Client: My target is a toxin from Rhodobacterales, with this sequence: MPEIKFTNAARRDLKSIFTYSTRKWGQQQAKRYADQLFVHVEKIASDAVFSKNIPSTPRDLRQSSVGRHLIIFEQTDGQILIVRVLHEAMDITRHIGQSD

My starting design is an 81-residue minibinder: MSEERRGLSPEQRRNARKFAYERADLILEVRGEQPKASPEDKRRLRRKLHRYRRAIARGESEERVSRLLREAKAFLNRIQQ

Co-folded model of the target and the binder:
């Protein structure tokens, strides 16, 4: 399994998701959803889930869907960098780190 | 499945452990920011997480790292009841 890292933006995304989920569903459901997201990251790293390129970006970024979110990541030698975790309704191009 | 469980290299095992530590840190950090915990309780949680992170950075035993994590989780669960 490659090394998995999170950008500061991805960490903030996860904080926002957990805050929202706790408010909407309570802490127990929010924990289950956060666990689902982390299990999916592990599957990305082991190449066990579908992912696809994000068109119209200069970087080699990929996306993978889980629940109501898209995990945006970059894969390099021995490393998976989680760049963002965006809600499925968001405009990916507007929210990717270089545009930030 | 069983092959992956048995066939992990030392580097792959180290990477899996690093991810487990990062996952636990992220979960506790975001949970600690959610509750209407007092400023004192938030400071105590931050100190517990600091000890956990420091133990990882210093390469301390997995037993000590696991104990520090359990202590932080237990504290967080108490202040969120």
């Amino acid at each position: 399994m490659p090394e998995i890292k999170f950008t500061n933006a991805a960490r903030r995304d996860l904080k926002s998701i957990f805050t929202y989920s706790t408010r909407k569903w309570g802490q127990q459901q929010a924990k289950r959803y956060a666990d689902q997201l982390f299990v999916h990251v592990e599957k990305i790293a082991s190449d066990a889930v579908f992912s696809k390129n994000i068109p119209s970006t200069p970087r080699d970024l990929r996306q993978s869907s889980v629940g109501r979110h898209l995990i945006i990541f970059e894969q390099t030698d021995g490393q998976i960098l989680i760049v963002r975790v965006l809600h499925e309704a968001m405009d990916i191009t507007r929210h990717i780190g270089q545009s930030d | 499945m069983s092959e992956e469980r048995r066939g992990l290299s030392p580097e792959q095992r180290r990477n899996a452990r690093k991810f487990a530590y990062e996952r636990a840190d992220l979960i506790l950090e975001v949970r600690g920011e959610q509750p209407k915990a007092s400023p004192e309780d938030k400071r105590r949680l931050r100190r517990k997480l600091h000890r956990y992170r420091r133990a990882i950075a210093r390469g301390e035993s997995e037993e000590r790292v696991s104990r520090l994590l359990r202590e932080a989780k237990a504290f967080l669960n108490r202040i969120q009841q």

How does it sit on the toxin?

Consultant: All structures and outcomes here are computed predictions, not measurements. The binder lays its first helix along the target. At one end, its Gln12 and Asn15 meet the target's N-terminus. In the middle, binder Phe19, Leu26, Ile27 and Val30 cover a largely hydrophobic surface that includes target Phe6, Leu14, Phe18 and Phe38. Binder Glu22, Arg23 and Glu33 form salt bridges with target Arg11, Asp35 and Lys15, respectively. From the third helix, Gln80 hydrogen-bonds to target Gln27.

Client: What happens with Phe19→His, Arg23→Leu, Glu33→Val and Gln80→Tyr in the binder?

Consultant: That design ranks far worse, so the start remains the working design. No reliable pose emerges. Phe19 originally nestles among target Ile4, Phe6, Phe38, Val41 and Glu42, where a more polar histidine may fit poorly. Leucine and valine also cannot keep the old salt bridges, so no single substitution can be blamed.

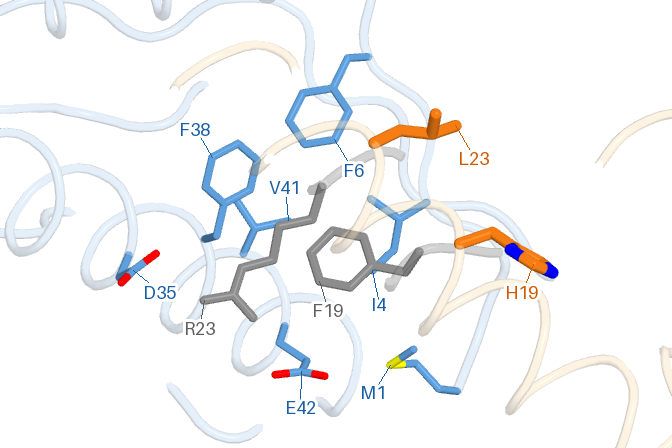
Phe19→His and Arg23→Leu are overlaid on the starting pose near target Phe6, Asp35 and Phe38, with old side chains gray, new ones orange and target residues blue. Throughout, dashed lines are the polar contacts of just the one model drawn; the discussion ignores those that don't recur across predictions.

Client: What about Asp25→Glu?

Consultant: It ranks about the same and is not kept. Asp25 has no stable partner, while the longer glutamate reaches target Arg11 to form a salt bridge. Binder Gln80 meanwhile loses its hydrogen bond to target Gln27, which may offset the gain.

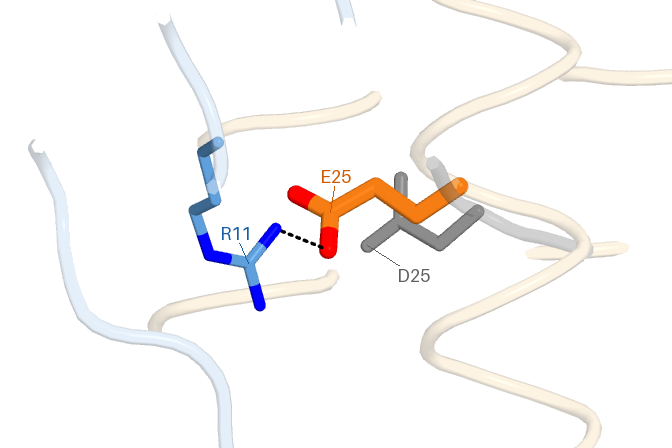
Asp25→Glu is shown beside target Arg11.

Client: And Glu33→Asp with Pro35→Ser?

Consultant: This is expected to be a stronger binder, and it becomes the working design. The shorter Asp33 gives up the salt bridge to target Lys15, and binder Glu29 comes into contact with that lysine. Loop position 35 has no lasting contact before or after, and binder Gln80 loses its hydrogen bond. These contacts do not readily explain the improvement.

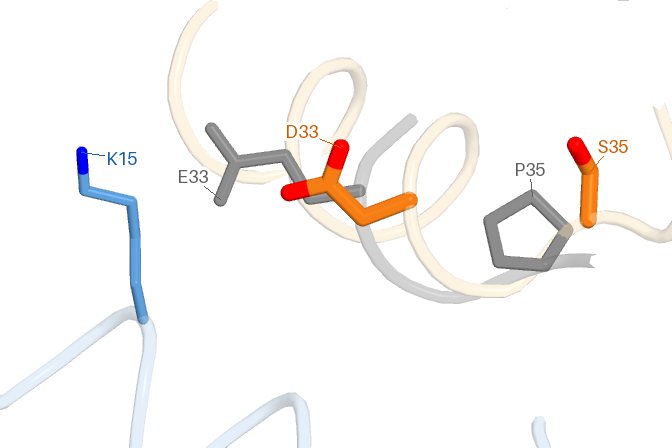
Glu33→Asp and Pro35→Ser appear with target Lys15.

Client: How does Ala16→Val fare?

Consultant: The ranking hardly moves, so alanine stays. The bulkier valine rests against target Met1, which alanine only grazes. Binder Arg23 switches its salt bridge from target Asp35 to Glu42, and binder Leu26 reaches target Lys15, with no net benefit.

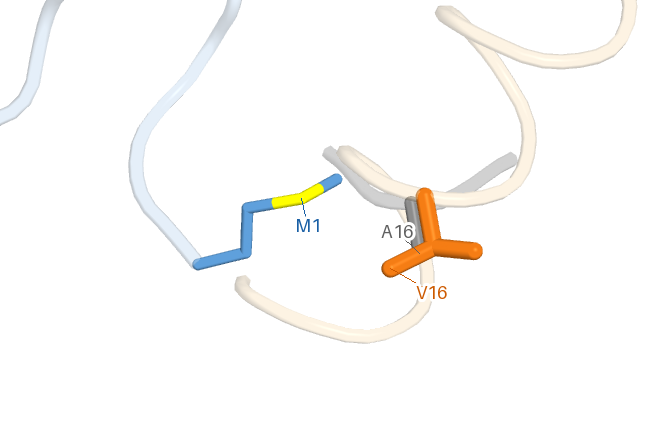
Ala16→Val is shown next to target Met1.

Client: What does Asn15→Asp do?

Consultant: It is expected to be a far weaker binder and is dropped. Asn15 hydrogen-bonds to the backbone of target Met1 and lies against Pro2 and Glu3, whereas the aspartate design cannot be placed with confidence. Aspartate is similar in size, but it lacks the amide's hydrogen-bond donor and would put a negative charge beside target Glu3. Either could account for the loss.

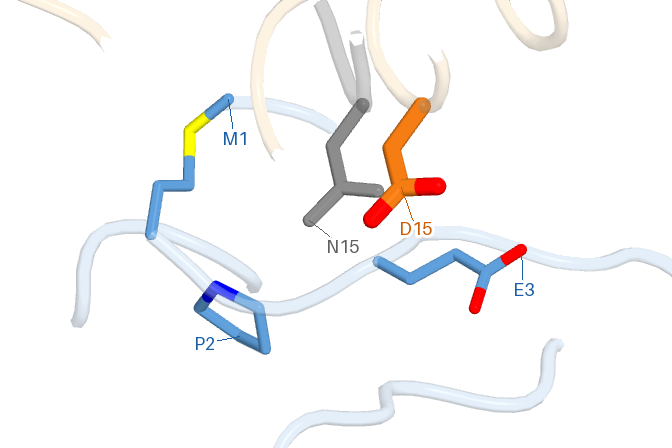
Asn15→Asp appears with target Met1, Pro2 and Glu3.

Client: Suppose Asn15→Asp comes with Arg23→Met?

Consultant: That also ranks far worse than the working design, again without a dependable pose. Methionine might preserve the arginine's contact with target Phe38, but not its salt bridge to Asp35. Since Asp15 is so damaging alone, we learn only that methionine does not rescue it.

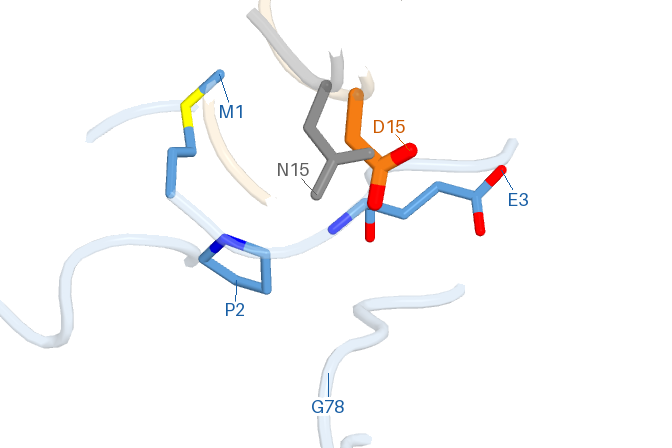
Asn15→Asp is overlaid on the working design's pose near target Met1, Pro2 and Glu3.

Client: What about Gln12→Asn?

Consultant: It ranks level with the working design and is left out. Gln12 only brushes target Met1 at this stage, while the shorter amide hydrogen-bonds to its backbone. Elsewhere, binder Gln34 gains contact with target Thr19, and binder Arg23 loses its bridge to target Asp35.

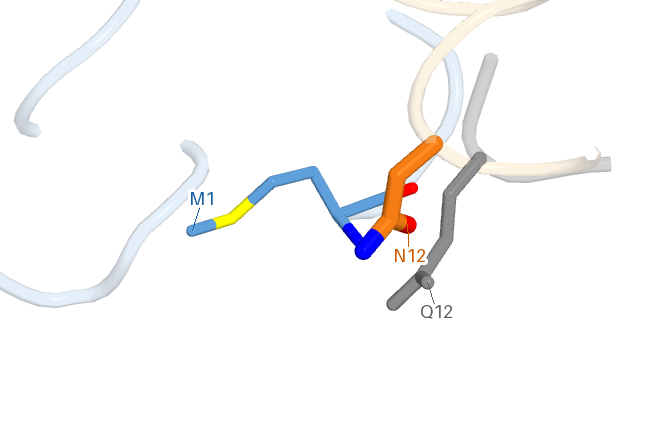
Gln12→Asn is drawn beside target Met1.

Client: And Phe19→Tyr?

Consultant: Predicted binding is about unchanged, so phenylalanine stays. Tyrosine keeps the ring's existing neighbours, adds target Met1 and hydrogen-bonds to the backbone of target Phe38. The site appears to have room for a hydroxyl, but the ring common to both residues probably does most of the work.

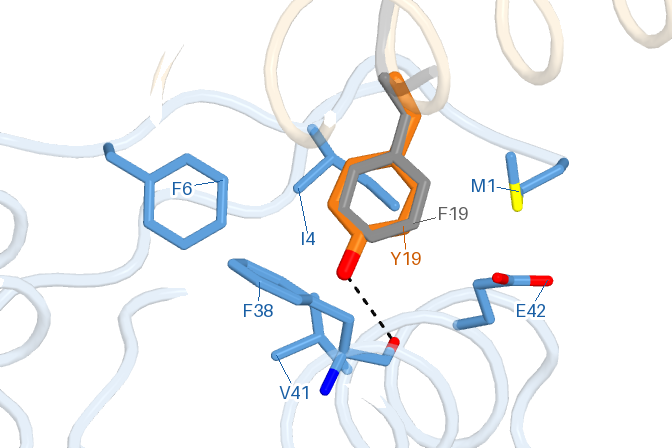
Phe19→Tyr is shown among target Met1, Ile4, Phe6, Phe38, Val41 and Glu42.

Client: How does Gln34→Glu compare?

Consultant: It ranks better and is carried forward. At the end of the first helix, Gln34 touches target Thr22. Glutamate lies against target Thr19, Thr22 and Arg23, and forms a salt bridge with that arginine. The shape is nearly the same, so the added charge is the likely cause. Binder Arg31 and Gln80 also gain hydrogen bonds to target Gln27, although the binder's own Arg23 loses its bridge to target Asp35.

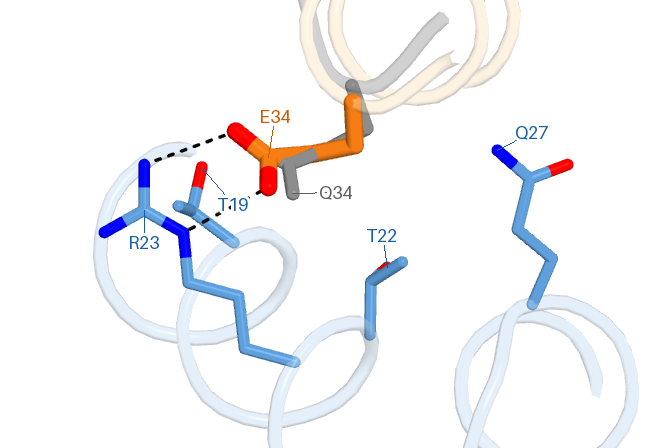
Gln34→Glu appears with target Thr19, Thr22, Arg23 and Gln27.

Client: What comes of Arg5→Tyr with Glu29→Gln?

Consultant: The design ranks much the same, and neither is adopted. Loop position 5 makes no regular contact either way. Neutral Gln29 gives up the glutamate's salt bridge to target Lys15, but binder Asp33 takes it over, which suggests that these neighbouring acids can cover for each other.

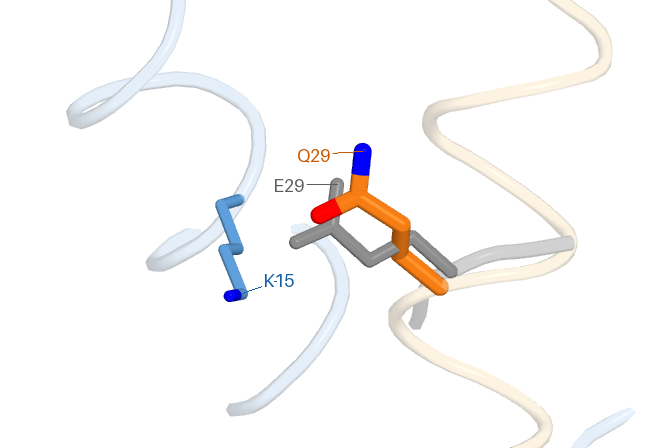
Glu29→Gln is shown beside target Lys15.

Client: And Arg23→Lys in the binder?

Consultant: This one is expected to be a stronger binder, and it becomes the working design. The arginine touches only target Phe38 at this point. Lysine keeps that contact and also settles against target Asp35 in a salt bridge, while binder Asp33 pairs with target Lys15. Its smaller charged tip may fit more easily beside the aromatic ring.

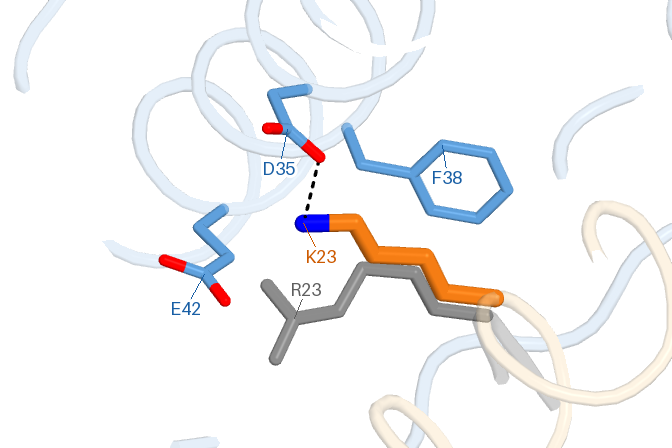
Binder Arg23→Lys is drawn with target Asp35, Phe38 and Glu42.

Client: What about Asn15→Met, Phe19→Trp, Leu26→His and Arg31→Glu together?

Consultant: They rank far worse and are discarded, with no trustworthy pose to inspect. Methionine cannot supply the asparagine's hydrogen bond to target Met1, and tryptophan may crowd the phenylalanine's site. Histidine brings polarity to where leucine meets target Leu14, Lys15, Phe18 and Phe38, and glutamate reverses the charge beside target Gln27. Any of these could contribute.

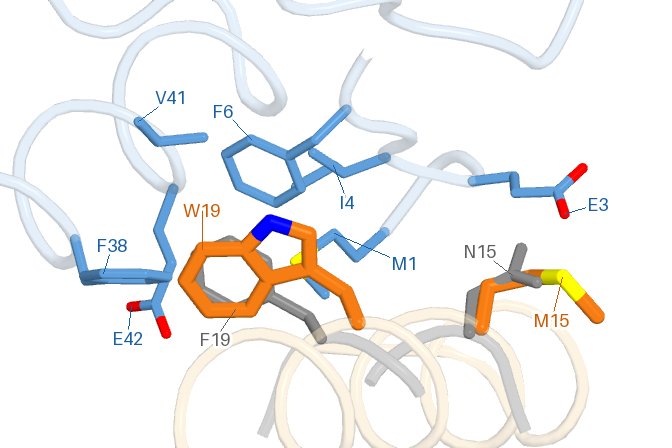
Phe19→Trp and Asn15→Met are overlaid on the working design's pose near target Met1, Glu3, Phe6 and Phe38.

Client: How does Glu34→Pro do?

Consultant: It is expected to be a far weaker binder, so glutamate stays. The binder's position becomes uncertain. Proline cannot form the salt bridge to target Arg23, and its ring removes the backbone NH, which may distort the helix end that lies against target Thr19 and Thr22.

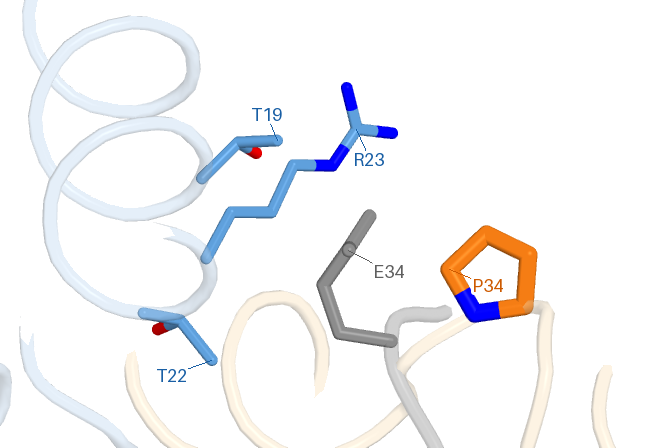
Glu34→Pro is overlaid on the working design's pose beside target Thr19, Thr22 and Arg23.

Client: What about Lys23→Arg with Gln80→Glu?

Consultant: That pair ranks worse and is not kept. The restored arginine still bridges to target Asp35 and touches Phe38, but fits less closely against the aspartate. Glu80 only skims target Gln27, where glutamine makes a hydrogen bond. Binder Leu26 and Arg31 also lose contact with target Phe18 and Gln27, respectively. The reversal at 23 may be enough to explain the drop, so the effect of Glu80 is unclear.

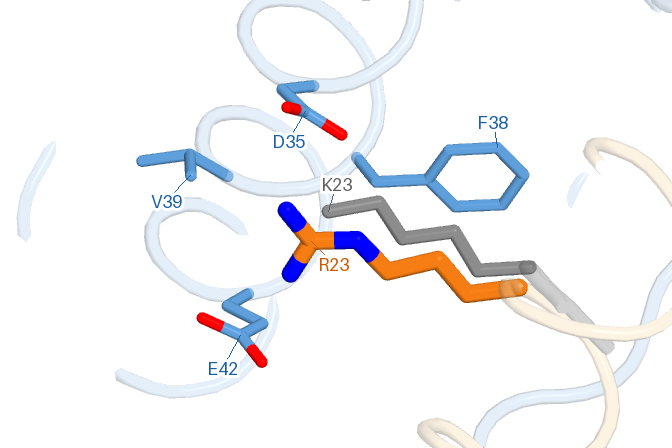
Lys23→Arg appears with target Asp35, Phe38, Val39 and Glu42.

Client: And Glu22→Gln with Lys23→Arg?

Consultant: It too ranks worse, leaving the working design unchanged. Glu22 leans on target Phe6 and pairs with Arg11, whereas neutral glutamine loses the salt bridge and only grazes target Ile4 and Phe6. The binder's Arg23 again keeps the bridge to target Asp35. Losing the acid plausibly hurts, but its cost cannot be separated from that of losing the lysine.

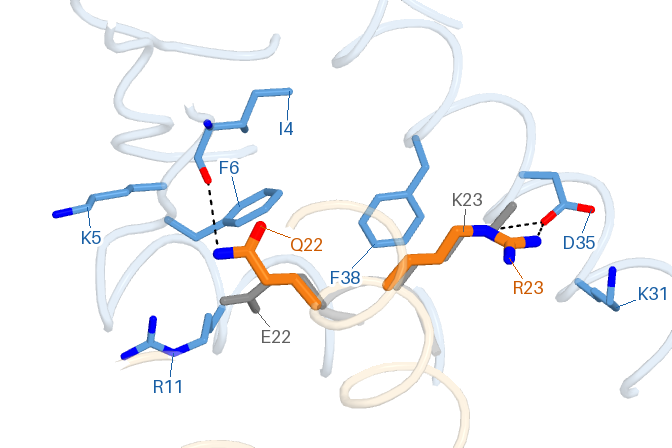
Lys23→Arg and Glu22→Gln are shown with target Phe6, Arg11, Asp35 and Phe38.

Client: What happens with Leu26→Ile and Asp33→Arg?

Consultant: The design ranks better, and both substitutions go forward. Isoleucine keeps the leucine's contacts with target Leu14, Lys15 and Phe38 but leaves Phe18, which binder Ile27 and Arg31 now touch. Arg33 gives up the salt bridge to target Lys15 and just reaches target Thr19, as binder Val30 gains contact with that threonine. The rearranged packing may help, though neither substitution can take the credit alone.

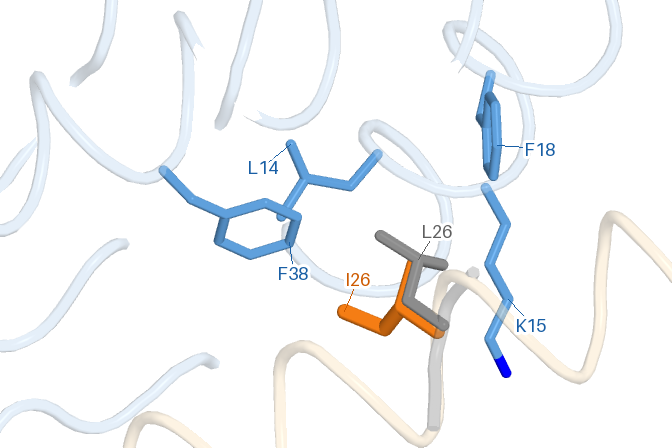
Leu26→Ile is drawn among target Leu14, Lys15, Phe18 and Phe38.

Client: How about Glu34→Met with Ser35→Phe?

Consultant: This is expected to be a far weaker binder, and it is set aside. Methionine still lies against target Thr19, Thr22 and Arg23, but without the salt bridge. Phe35 finds no stable partner, where serine lightly touches target Gln27. Other contacts shift too, with binder Lys23 turning from target Asp35 to Glu42. The result fits a preference for negative charge at 34, although Phe35 may share the blame.

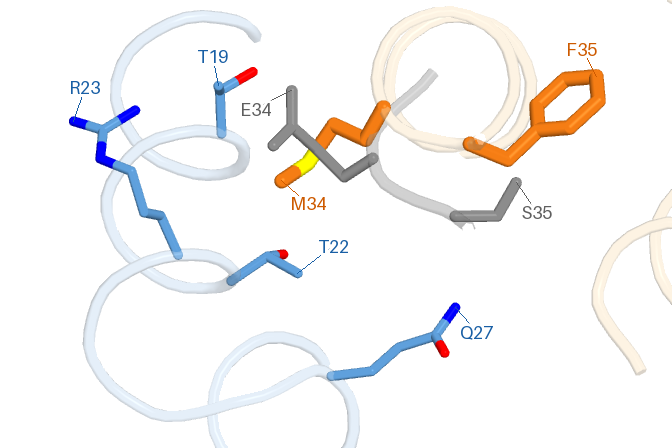
Glu34→Met and Ser35→Phe appear with target Thr19, Thr22, Arg23 and Gln27.

Client: And Ile27→Thr?

Consultant: It ranks worse, so isoleucine stays. Both residues touch target Phe18 and Phe38, but the smaller, polar threonine probably covers those rings less well. Binder Lys23 also loses its bridge to target Asp35, and binder Arg31 parts from target Phe18.

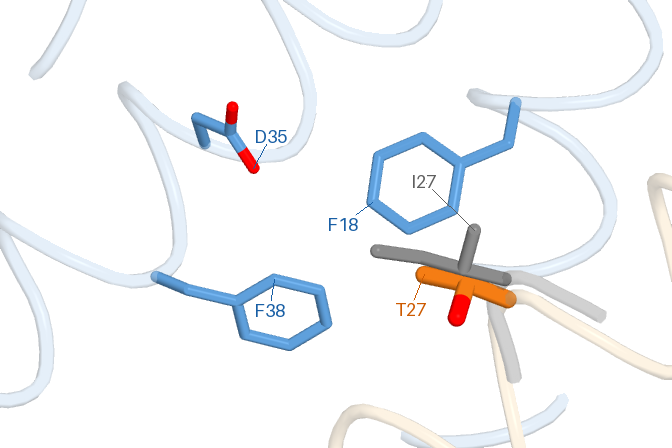
Ile27→Thr is shown with target Phe18, Asp35 and Phe38.

Client: What about Glu4→Lys, Arg5→Phe, Arg31→Phe and Tyr52→Phe?

Consultant: That design is expected to be a stronger binder, and all four are kept. Positions 4 and 5 in a loop and 52 in the second helix have no sustained target contact before or after. Phe31 retains the arginine's contact with target Phe18 and its backbone hydrogen bond to Gln27, and adds packing against target Ala30, Lys31 and Ala34. Binder Gln80 gains a hydrogen bond to target Lys31, while binder Lys23 loses its salt bridge. An aromatic ring covering this largely nonpolar patch is the likeliest explanation, but no design isolates it.

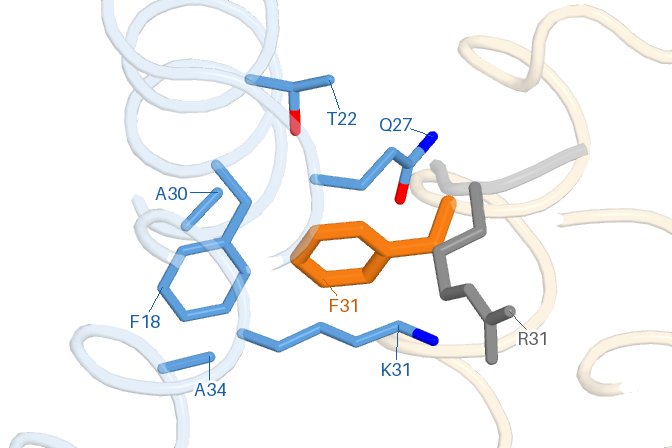
Arg31→Phe is drawn among target Phe18, Gln27, Ala30, Lys31 and Ala34.

Client: Which design is best overall?

Consultant: That last one, which ranks far better than the start. It carries Glu4→Lys, Arg5→Phe, Arg23→Lys, Leu26→Ile, Arg31→Phe, Glu33→Arg, Gln34→Glu, Pro35→Ser and Tyr52→Phe.

Its sequence is: MSEKFRGLSPEQRRNARKFAYEKADIILEVFGRESKASPEDKRRLRRKLHRFRRAIARGESEERVSRLLREAKAFLNRIQQ

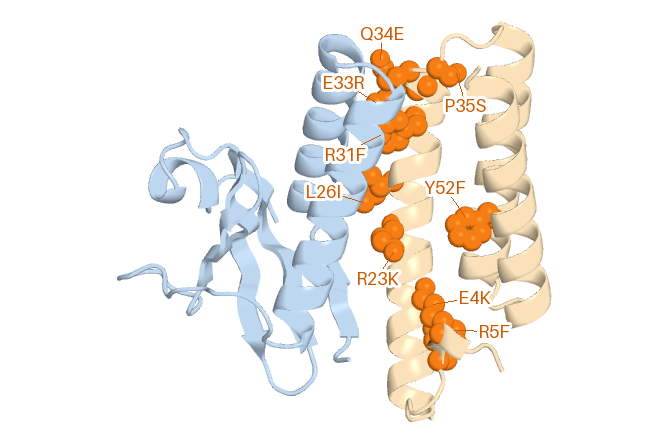
The whole final complex is shown with the target pale blue, the binder pale orange and the side chains that differ from the start as orange spheres.

Client: So what does this target want from a binder?

Consultant: The predictions favor a helix with a hydrophobic face and a polar anchor at each end. One anchor is binder Asn15, a neutral amide bonded to the backbone of target Met1. The other is binder Glu34, an acid paired with target Arg23.

Between them, the predictions favor phenylalanine or tyrosine at binder position 19 and aliphatic side chains at 26 and 27, which join Val30 in covering the surface around target Phe6, Leu14, Phe18 and Phe38. Lysine is preferred to arginine at binder position 23, although its salt bridge comes and goes. Binder Phe31, Glu22 and Gln80 also look useful, on evidence from combined substitutions only. An acid at binder position 33 seems dispensable, and extra contacts from 12, 16 or 25 bring no clear gain.

The predictions argue against aspartate at 15, proline at 34 and threonine at 27 in the binder and, less directly, against removing the charge at 34 or putting polar side chains into the hydrophobic face.